# Substitutions in a minibinder against a Listeria methyltransferase

The target was methylated-DNA--[protein]-cysteine S-methyltransferase from Listeria.

Target sequence: MEISSLESPLGKLDLVVQNSYVTRISYGAKGLHETGSQEEKRVMNQLKEELTAYFSGELQQFQIDFQISGTPFEQSVYQTLLTIPYGEFWSYKEVARAIQNESSVRAVGQANRKNPLPILVPCHRVVQENGKLGGYNGADFQTKVALLELEMNHKNDFWT

Starting binder sequence: MLEKIREIYREFENMVDNVLTFFGNEIEEAGGDVEEAIRIAERAEKFVRKATKWLKRRLRALQ

Structure prediction before any mutation:
């Protein structure tokens, strides 16, 4: 297991790589460090490079391999989040409709808050329809706004 | 059909209200600095424009 941290505009991030996959990203770094295999170190270096490029607005689609834990329902939510284009946002109702379970809006919100891989799995691209703004995965509303602003400022949206 | 349009428009209204509340709080924190308030208003404008594009996409999906 390779555990390291990265400075970002959102503060310090804790990063976890297991085997060949990114498995966790956390805001509010706890300063844990662990040295893994050479493969895990190589994946960690790629993750840091891609996150750095993302925060500079140079990267809009991650190439890094990651693995998400969760129930089958939670995984269906995360797969749907991955389809939301860079610089756009959906409502929780839209996510629920996309997984063909329109009655699951509250459960979608819960899964979104449990996301172990923020930024890579774009939970910041989903907003609530009821006007309430909540945190996700240890982040507050300011973090969501910052990520959405970053993406909207660097999106090439010639269709609008 | 009218009920679906009303629901979508209500969702849009809520999103815009969230945006205006967030940036309104930042304007209060600027403490009367007019140039900062203008920069905050420009950020808010980008969000409202994106919410309007979301509204149009949702309405087009009804056709």
């Amino acid at each position: 297991m390779e555990i390291s941290s990265l400075e970002s505009p959102l503060g310090k991030l804790d990063l976890v790589v297991q085997n060949s996959y990114v498995t966790r990203i956390s805001y509010g770094a706890k300063g844990l460090h662990e040295t893994g295999s050479q493969e895990e170190k190589r994946v960690m270096n790629q993750l840091k490079e891609e996150l750095t490029a993302y925060f500079s607005g140079e990267l809009q689609q991650f190439q890094i391999d990651f693995q998400i834990s969760g129930t089958p329902f939670e995984q269906s939510v995360y797969q749907t989040l991955l389809t939301i284009p860079y610089g756009e946002f959906w409502s929780y109702k839209e996510v629920a409709r996309a997984i063909q379970n329109e009655s699951s809006v509250r459960a979608v919100g819960q899964a979104n808050r449990k996301n172990p891989l923020p930024i890579l799995v774009p939970c910041h691209r989903v907003v609530q329809e009821n006007g309430k703004l909540g945190g996700y995965n240890g982040a507050d509303f300011q973090t969501k706004v910052a990520l959405l602003e970053l993406e909207m400022n660097h999106k090439n949206d010639f269709w609008t | 059909m009218l009920e679906k349009i009303r629901e979508i428009y209500r969702e849009f209204e809520n999103m815009v209200d969230n945006v205006l509340t967030f940036f309104g709080n930042e304007i209060e924190e600027a403490g009367g600095d007019v140039e900062e308030a203008i920069r905050i208003a420009e950020r808010a404008e980008k969000f409202v424009r994106k919410a309007t594009k979301w509204l149009k996409r949702r309405l087009r999906a009804l056709q």

All structures, and the effect of each substitution, were inferred from computational predictions rather than measured.

## Leucine in place of Lys50

With leucine in place of Lys50, the binder was predicted to be a tighter partner. On helix 2, lysine had hydrogen-bonded to the target's Gly87 backbone and rested against Glu88, Phe89 and Met152. Leucine kept Phe89 and Met152 and added Phe158, a nonpolar group that probably suited an uncharged side chain. The binder's Lys46 and Arg49 also gained contacts near the target's C-terminus. This candidate became the baseline.

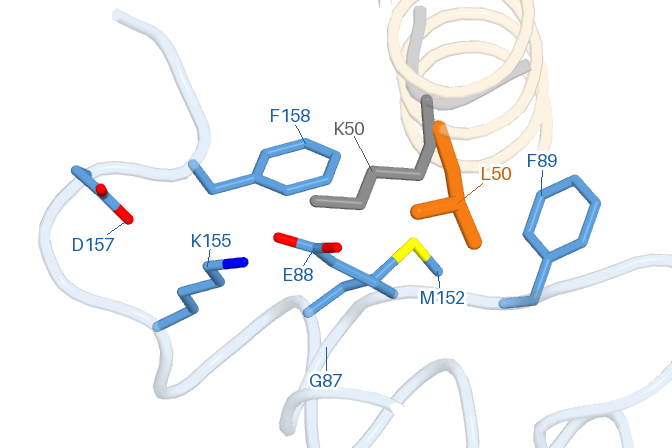
Leucine (orange) in place of Lys50 (gray), with target residues in blue, including Gly87, Phe89, Met152 and Phe158. Each close-up shows one of several predicted models, with close polar atoms joined by dashes; only those that persist from model to model count as bonds in the text.

## Asparagine in place of Phe47

Asparagine in place of Phe47 amounted to a large predicted setback. This helix 2 phenylalanine had lain against the target's Val145, Leu148, Glu149 and Met152. The candidate could not be placed reliably, plausibly because a small polar amide could not cover that largely hydrophobic helix face.

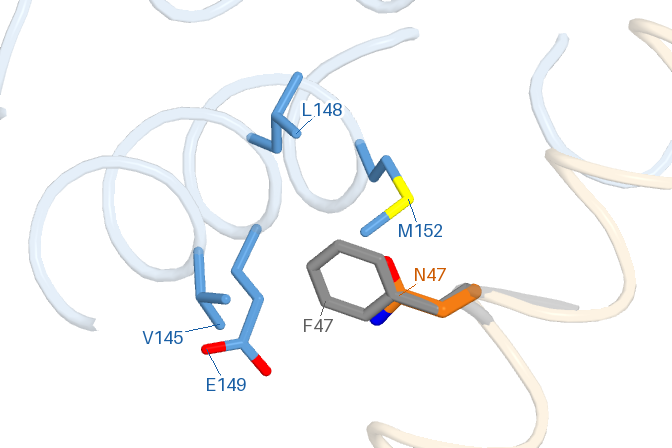
Asparagine in place of Phe47, overlaid on the earlier pose, with target Val145, Leu148, Glu149 and Met152.

## Glutamine in place of Arg43

With glutamine in place of Arg43, the binder ranked far below the baseline in predicted binding. Arginine, on helix 2, had leaned on the target's Glu149 and formed a salt bridge with it. Neutral glutamine yielded no dependable binding arrangement, suggesting that the charge pair helped anchor the helix.

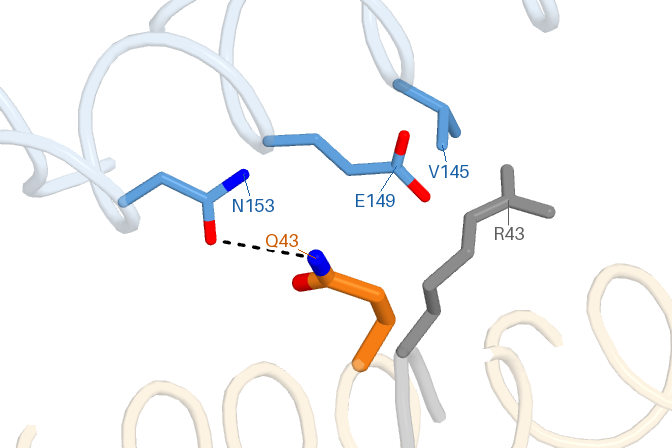
Glutamine in place of Arg43, with target Val145, Glu149 and Asn153.

## Glutamate in place of Arg43

The candidate with glutamate in place of Arg43 was computed to underperform the baseline severely, and its position on the target was uncertain. Reversing the charge removed the partner of the target's Glu149 and probably introduced repulsion between two carboxylates.

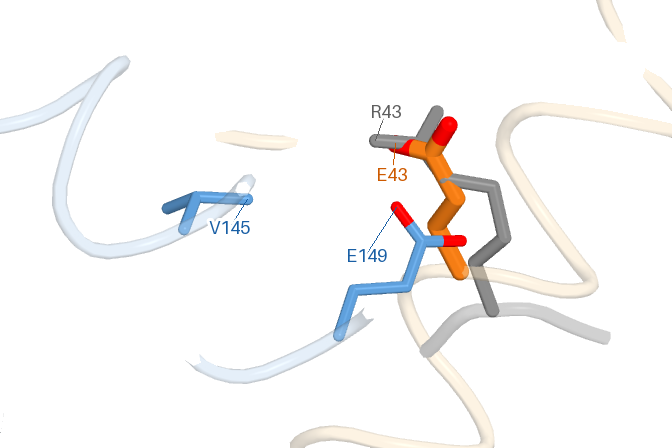
Glutamate in place of Arg43, with target Val145 and Glu149.

## Isoleucine in place of Phe47

Isoleucine in place of Phe47 was a predicted loss for binding. It retained the target's Val145, Glu149 and Met152 but no longer reached Leu148, and the binder's Lys46 lost contact with target Met152. Hydrophobic character apparently preserved the docking, while full coverage needed the ring's reach.

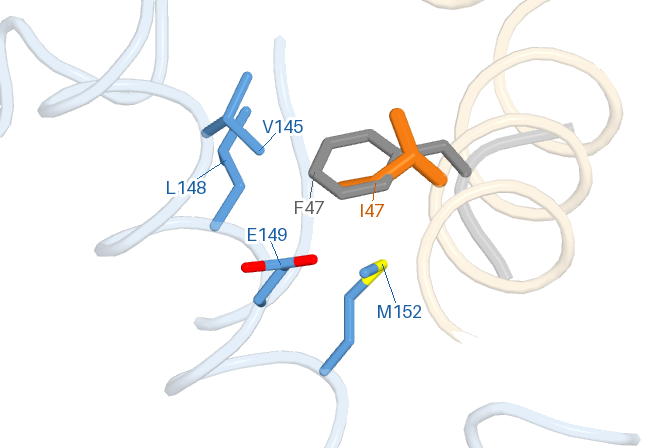
Isoleucine in place of Phe47, with target Val145, Leu148, Glu149 and Met152.

## Valine in place of Lys46

Valine in place of Lys46 was expected to make the binder a looser partner. At this helix 2 position, both side chains touched the target's Met152, Phe158 and Trp159, but only lysine hydrogen-bonded to Asn153. Losing that polar tip was the likely cost.

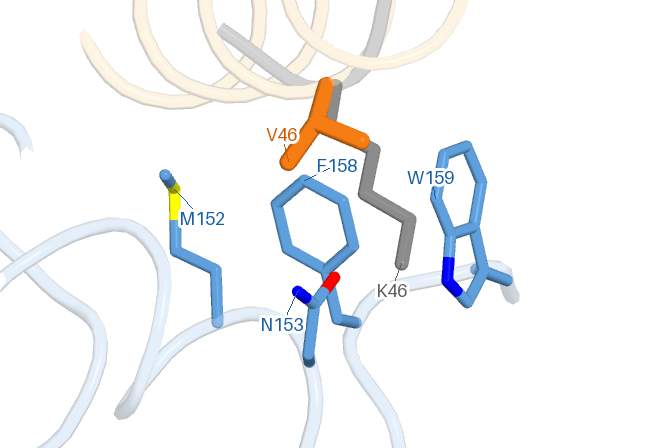
Valine in place of Lys46, with target Met152, Asn153, Phe158 and Trp159.

## Tyrosine in place of Arg43

For tyrosine in place of Arg43, the modelled result was a major setback. No trustworthy complex emerged. Like glutamine and glutamate, tyrosine offered the target's Glu149 no positive charge, and aromatic bulk apparently could not compensate.

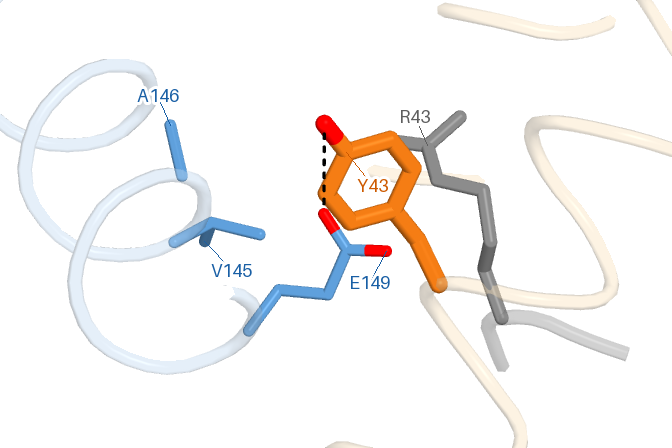
Tyrosine in place of Arg43, with target Val145, Ala146 and Glu149.

## Phenylalanine in place of Trp54

With phenylalanine in place of Trp54, predicted binding fell far below the baseline. The helix 2 tryptophan had contacted the target's Phe89 and hydrogen-bonded to Glu94. Phenylalanine's smaller ring, lacking a hydrogen-bond donor, may explain why this candidate could not be docked with confidence.

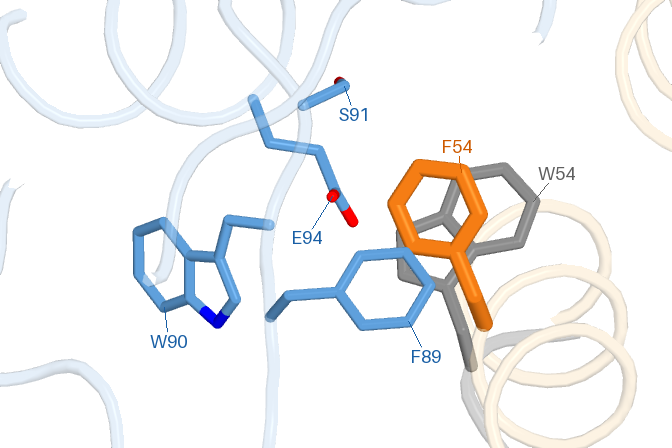
Phenylalanine in place of Trp54, with target Phe89, Trp90, Ser91 and Glu94.

## Glutamine in place of Asn14

The candidate carrying glutamine in place of Asn14 roughly matched the baseline in the predictions. On helix 1, asparagine had rested on the target's loop residue Asn130, whereas the longer amide only grazed Glu129. The Asn130 contact seemed to matter little, and the substitution was not kept.

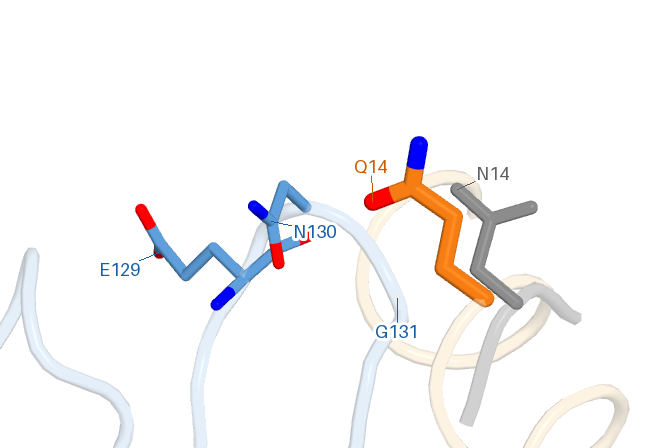
Glutamine in place of Asn14, with target Glu129, Asn130 and Gly131.

## Asparagine in place of Arg57

Asparagine in place of Arg57 was a loss for computed binding. From helix 2, arginine had formed a salt bridge with the target's Glu94 and a hydrogen bond to the Phe89 backbone. Asparagine made no lasting contact, presumably because it lacked both reach and charge. The binder's Asn14, Lys46 and Arg49 also lost some packing.

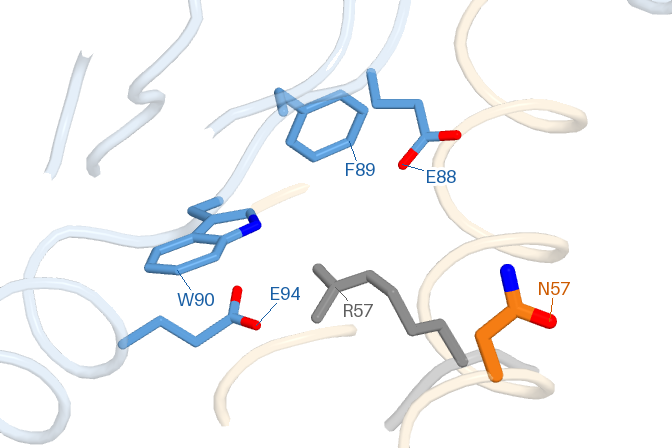
Asparagine in place of Arg57, with target Glu88, Phe89, Trp90 and Glu94.

## Arginine in place of Glu11

Given arginine in place of Glu11, the binder was modelled as a weaker partner. The helix 1 glutamate had paired with the target's Lys93 and touched Glu129. Arginine instead met Phe89 and formed a salt bridge with Glu94, and the binder shifted. The new contacts apparently did not repay the loss of the original pair and of packing by the binder's Asn14, Arg43 and Lys46.

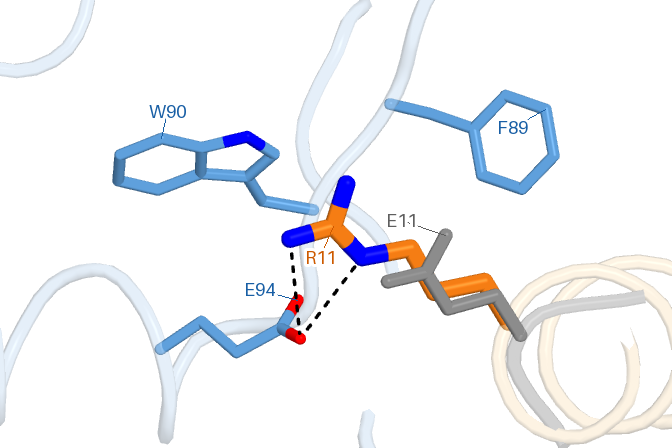
Arginine in place of Glu11, with the old binder overlaid on the new pose beside target Phe89, Trp90 and Glu94.

## Isoleucine in place of Met15

Isoleucine in place of Met15 amounted to a large predicted improvement. Methionine, on helix 1, had touched the target's Phe89 and Gly131. Isoleucine kept Phe89 and exchanged Gly131 for Val127 and Glu129. Its branched, less flexible side chain may have fitted these loops more snugly, even though the binder's Glu11 now lay near the like charge of target Glu129. This candidate, which also carried Leu50, became the baseline.

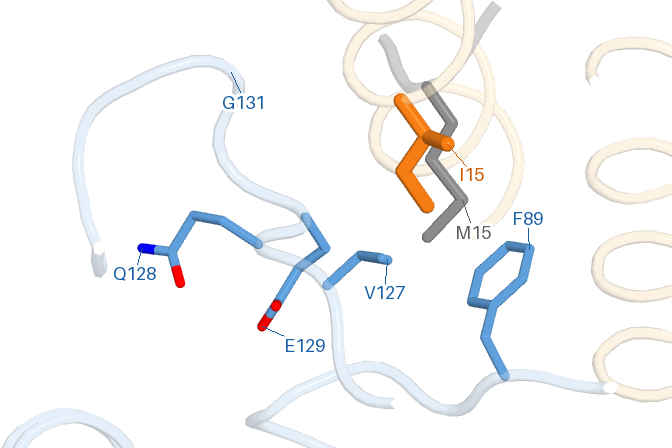
Isoleucine in place of Met15, with target Phe89, Val127, Glu129 and Gly131.

## Asparagine in place of Phe22

With asparagine in place of Phe22, the binder was predicted to rank far below the baseline. The helix 1 ring had spanned the target's Phe141, Gln142 and Val145, whereas asparagine reached only Phe141. The binder's Ile15 also parted from target Glu129. Reduced nonpolar coverage was the likeliest cause.

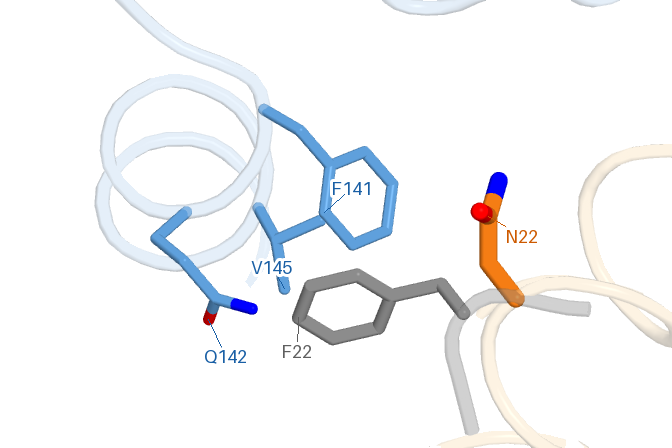
Asparagine in place of Phe22, with target Phe141, Gln142 and Val145.

## Tyrosine in place of Trp54

The candidate with tyrosine in place of Trp54 underperformed the baseline in modelled binding. Tyrosine stayed against the target's Phe89 but hydrogen-bonded to Ser91 instead of Glu94. Together with the phenylalanine result, this suggested that a polar group on the ring helped, and that the indole's bond to Glu94 served best.

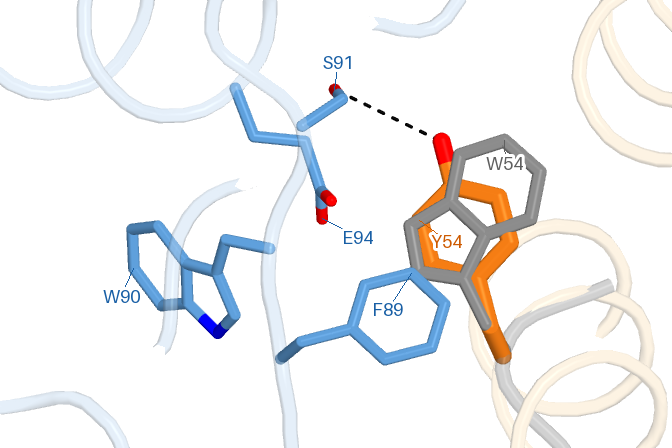
Tyrosine in place of Trp54, with target Phe89, Ser91 and Glu94.

## Lysine in place of Arg49

Lysine in place of Arg49 was about neutral for predicted binding. At this helix 2 position, lysine preserved packing with the target's Phe158 and Trp159 but lost the hydrogen bond to the Trp159 backbone. On helix 1, Asn18 gained a bond to the target's Gly131 backbone, while the binder's Asn14 and Ile15 lost some packing. The baseline kept arginine.

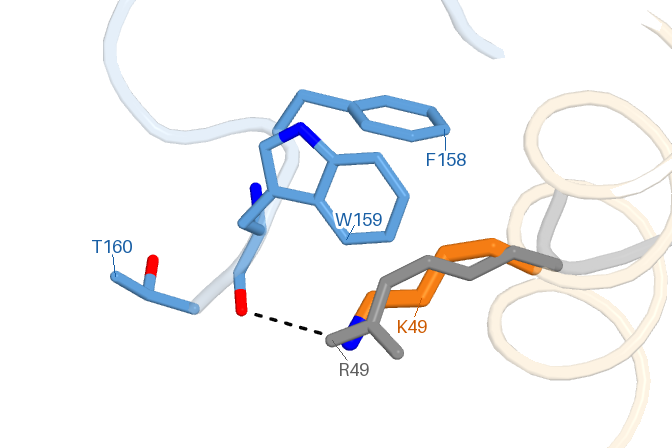
Lysine in place of Arg49, with target Phe158, Trp159 and Thr160.

## Valine in place of Arg49

Valine in place of Arg49 was expected to leave the binder an essentially unchanged partner. It too touched the target's Phe158 and Trp159 without the backbone hydrogen bond, implying that neither charge nor length was essential here. The binder's Thr21 picked up target Tyr136, but the substitution was not carried forward.

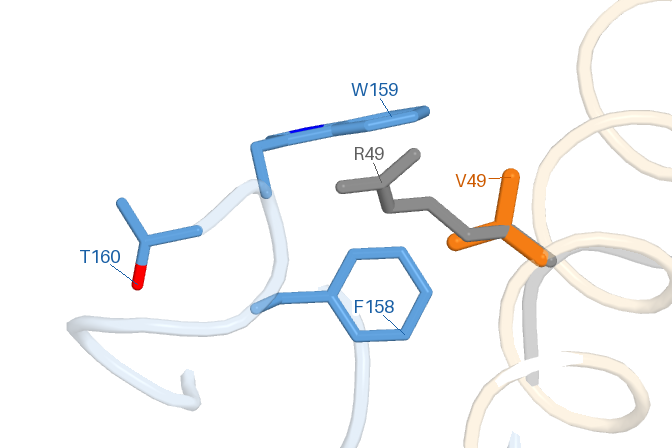
Valine in place of Arg49, with target Phe158, Trp159 and Thr160.

## Phenylalanine in place of Val19

For phenylalanine in place of Val19, the computed result was an improvement. Valine, on helix 1, had made no persistent contact with the target. The larger ring reached the target's Phe89 and Phe141, probably filling unused space between these aromatic residues. The binder's Asn14 gained packing with target Glu129, while binder Arg49 lost its hydrogen bond. The substitution was kept.

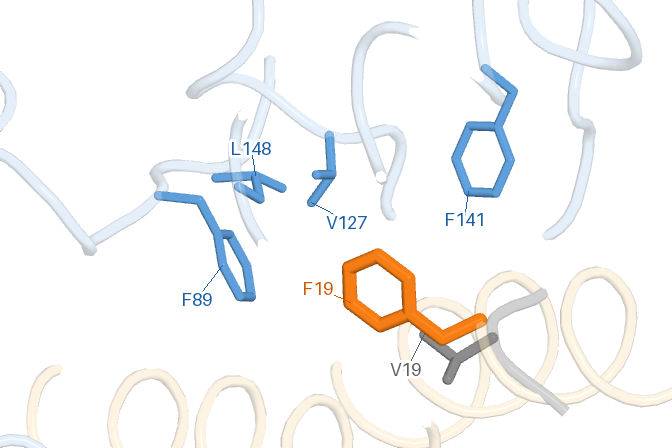
Phenylalanine in place of Val19, with target Phe89, Val127, Phe141 and Leu148.

## The combination of Ile15, Phe19 and Leu50

The best design combined Ile15, Phe19 and Leu50, and ranked far above the start in predicted binding, with a confidently modelled interface.

Final binder sequence: MLEKIREIYREFENIVDNFLTFFGNEIEEAGGDVEEAIRIAERAEKFVRLATKWLKRRLRALQ

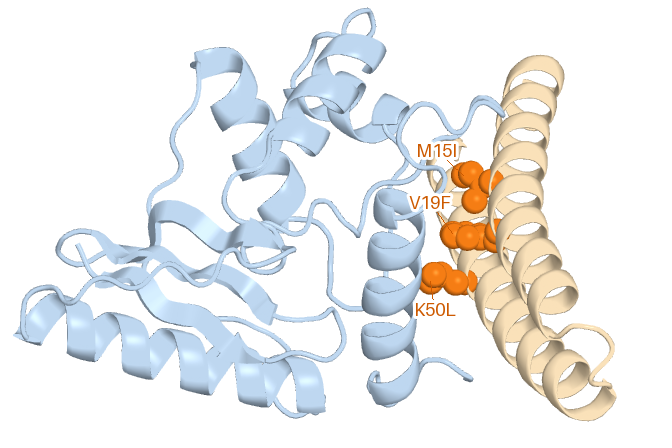
The final complex, with the target in pale blue, the binder in pale orange and the substituted side chains as orange spheres.

The predictions favored a hydrophobic center on the binder: isoleucine at 15, phenylalanine at 19 and leucine at 50 around the target's Phe89, and phenylalanines at 22 and 47 along the target helix spanning Phe141 to Met152. Around it they favored matched polar groups: binder Arg43 with target Glu149, binder Trp54 and Arg57 with target Glu94, binder Glu11 with target Lys93, and binder Lys46 with target Asn153.

Binder positions 14 and 49 tolerated the substitutions tried. The predictions disfavored removing the positive charge at 43, reversing the charge at 11, shortening the side chains at 46 and 57, and replacing the aromatic residues at 22, 47 and 54 with smaller ones.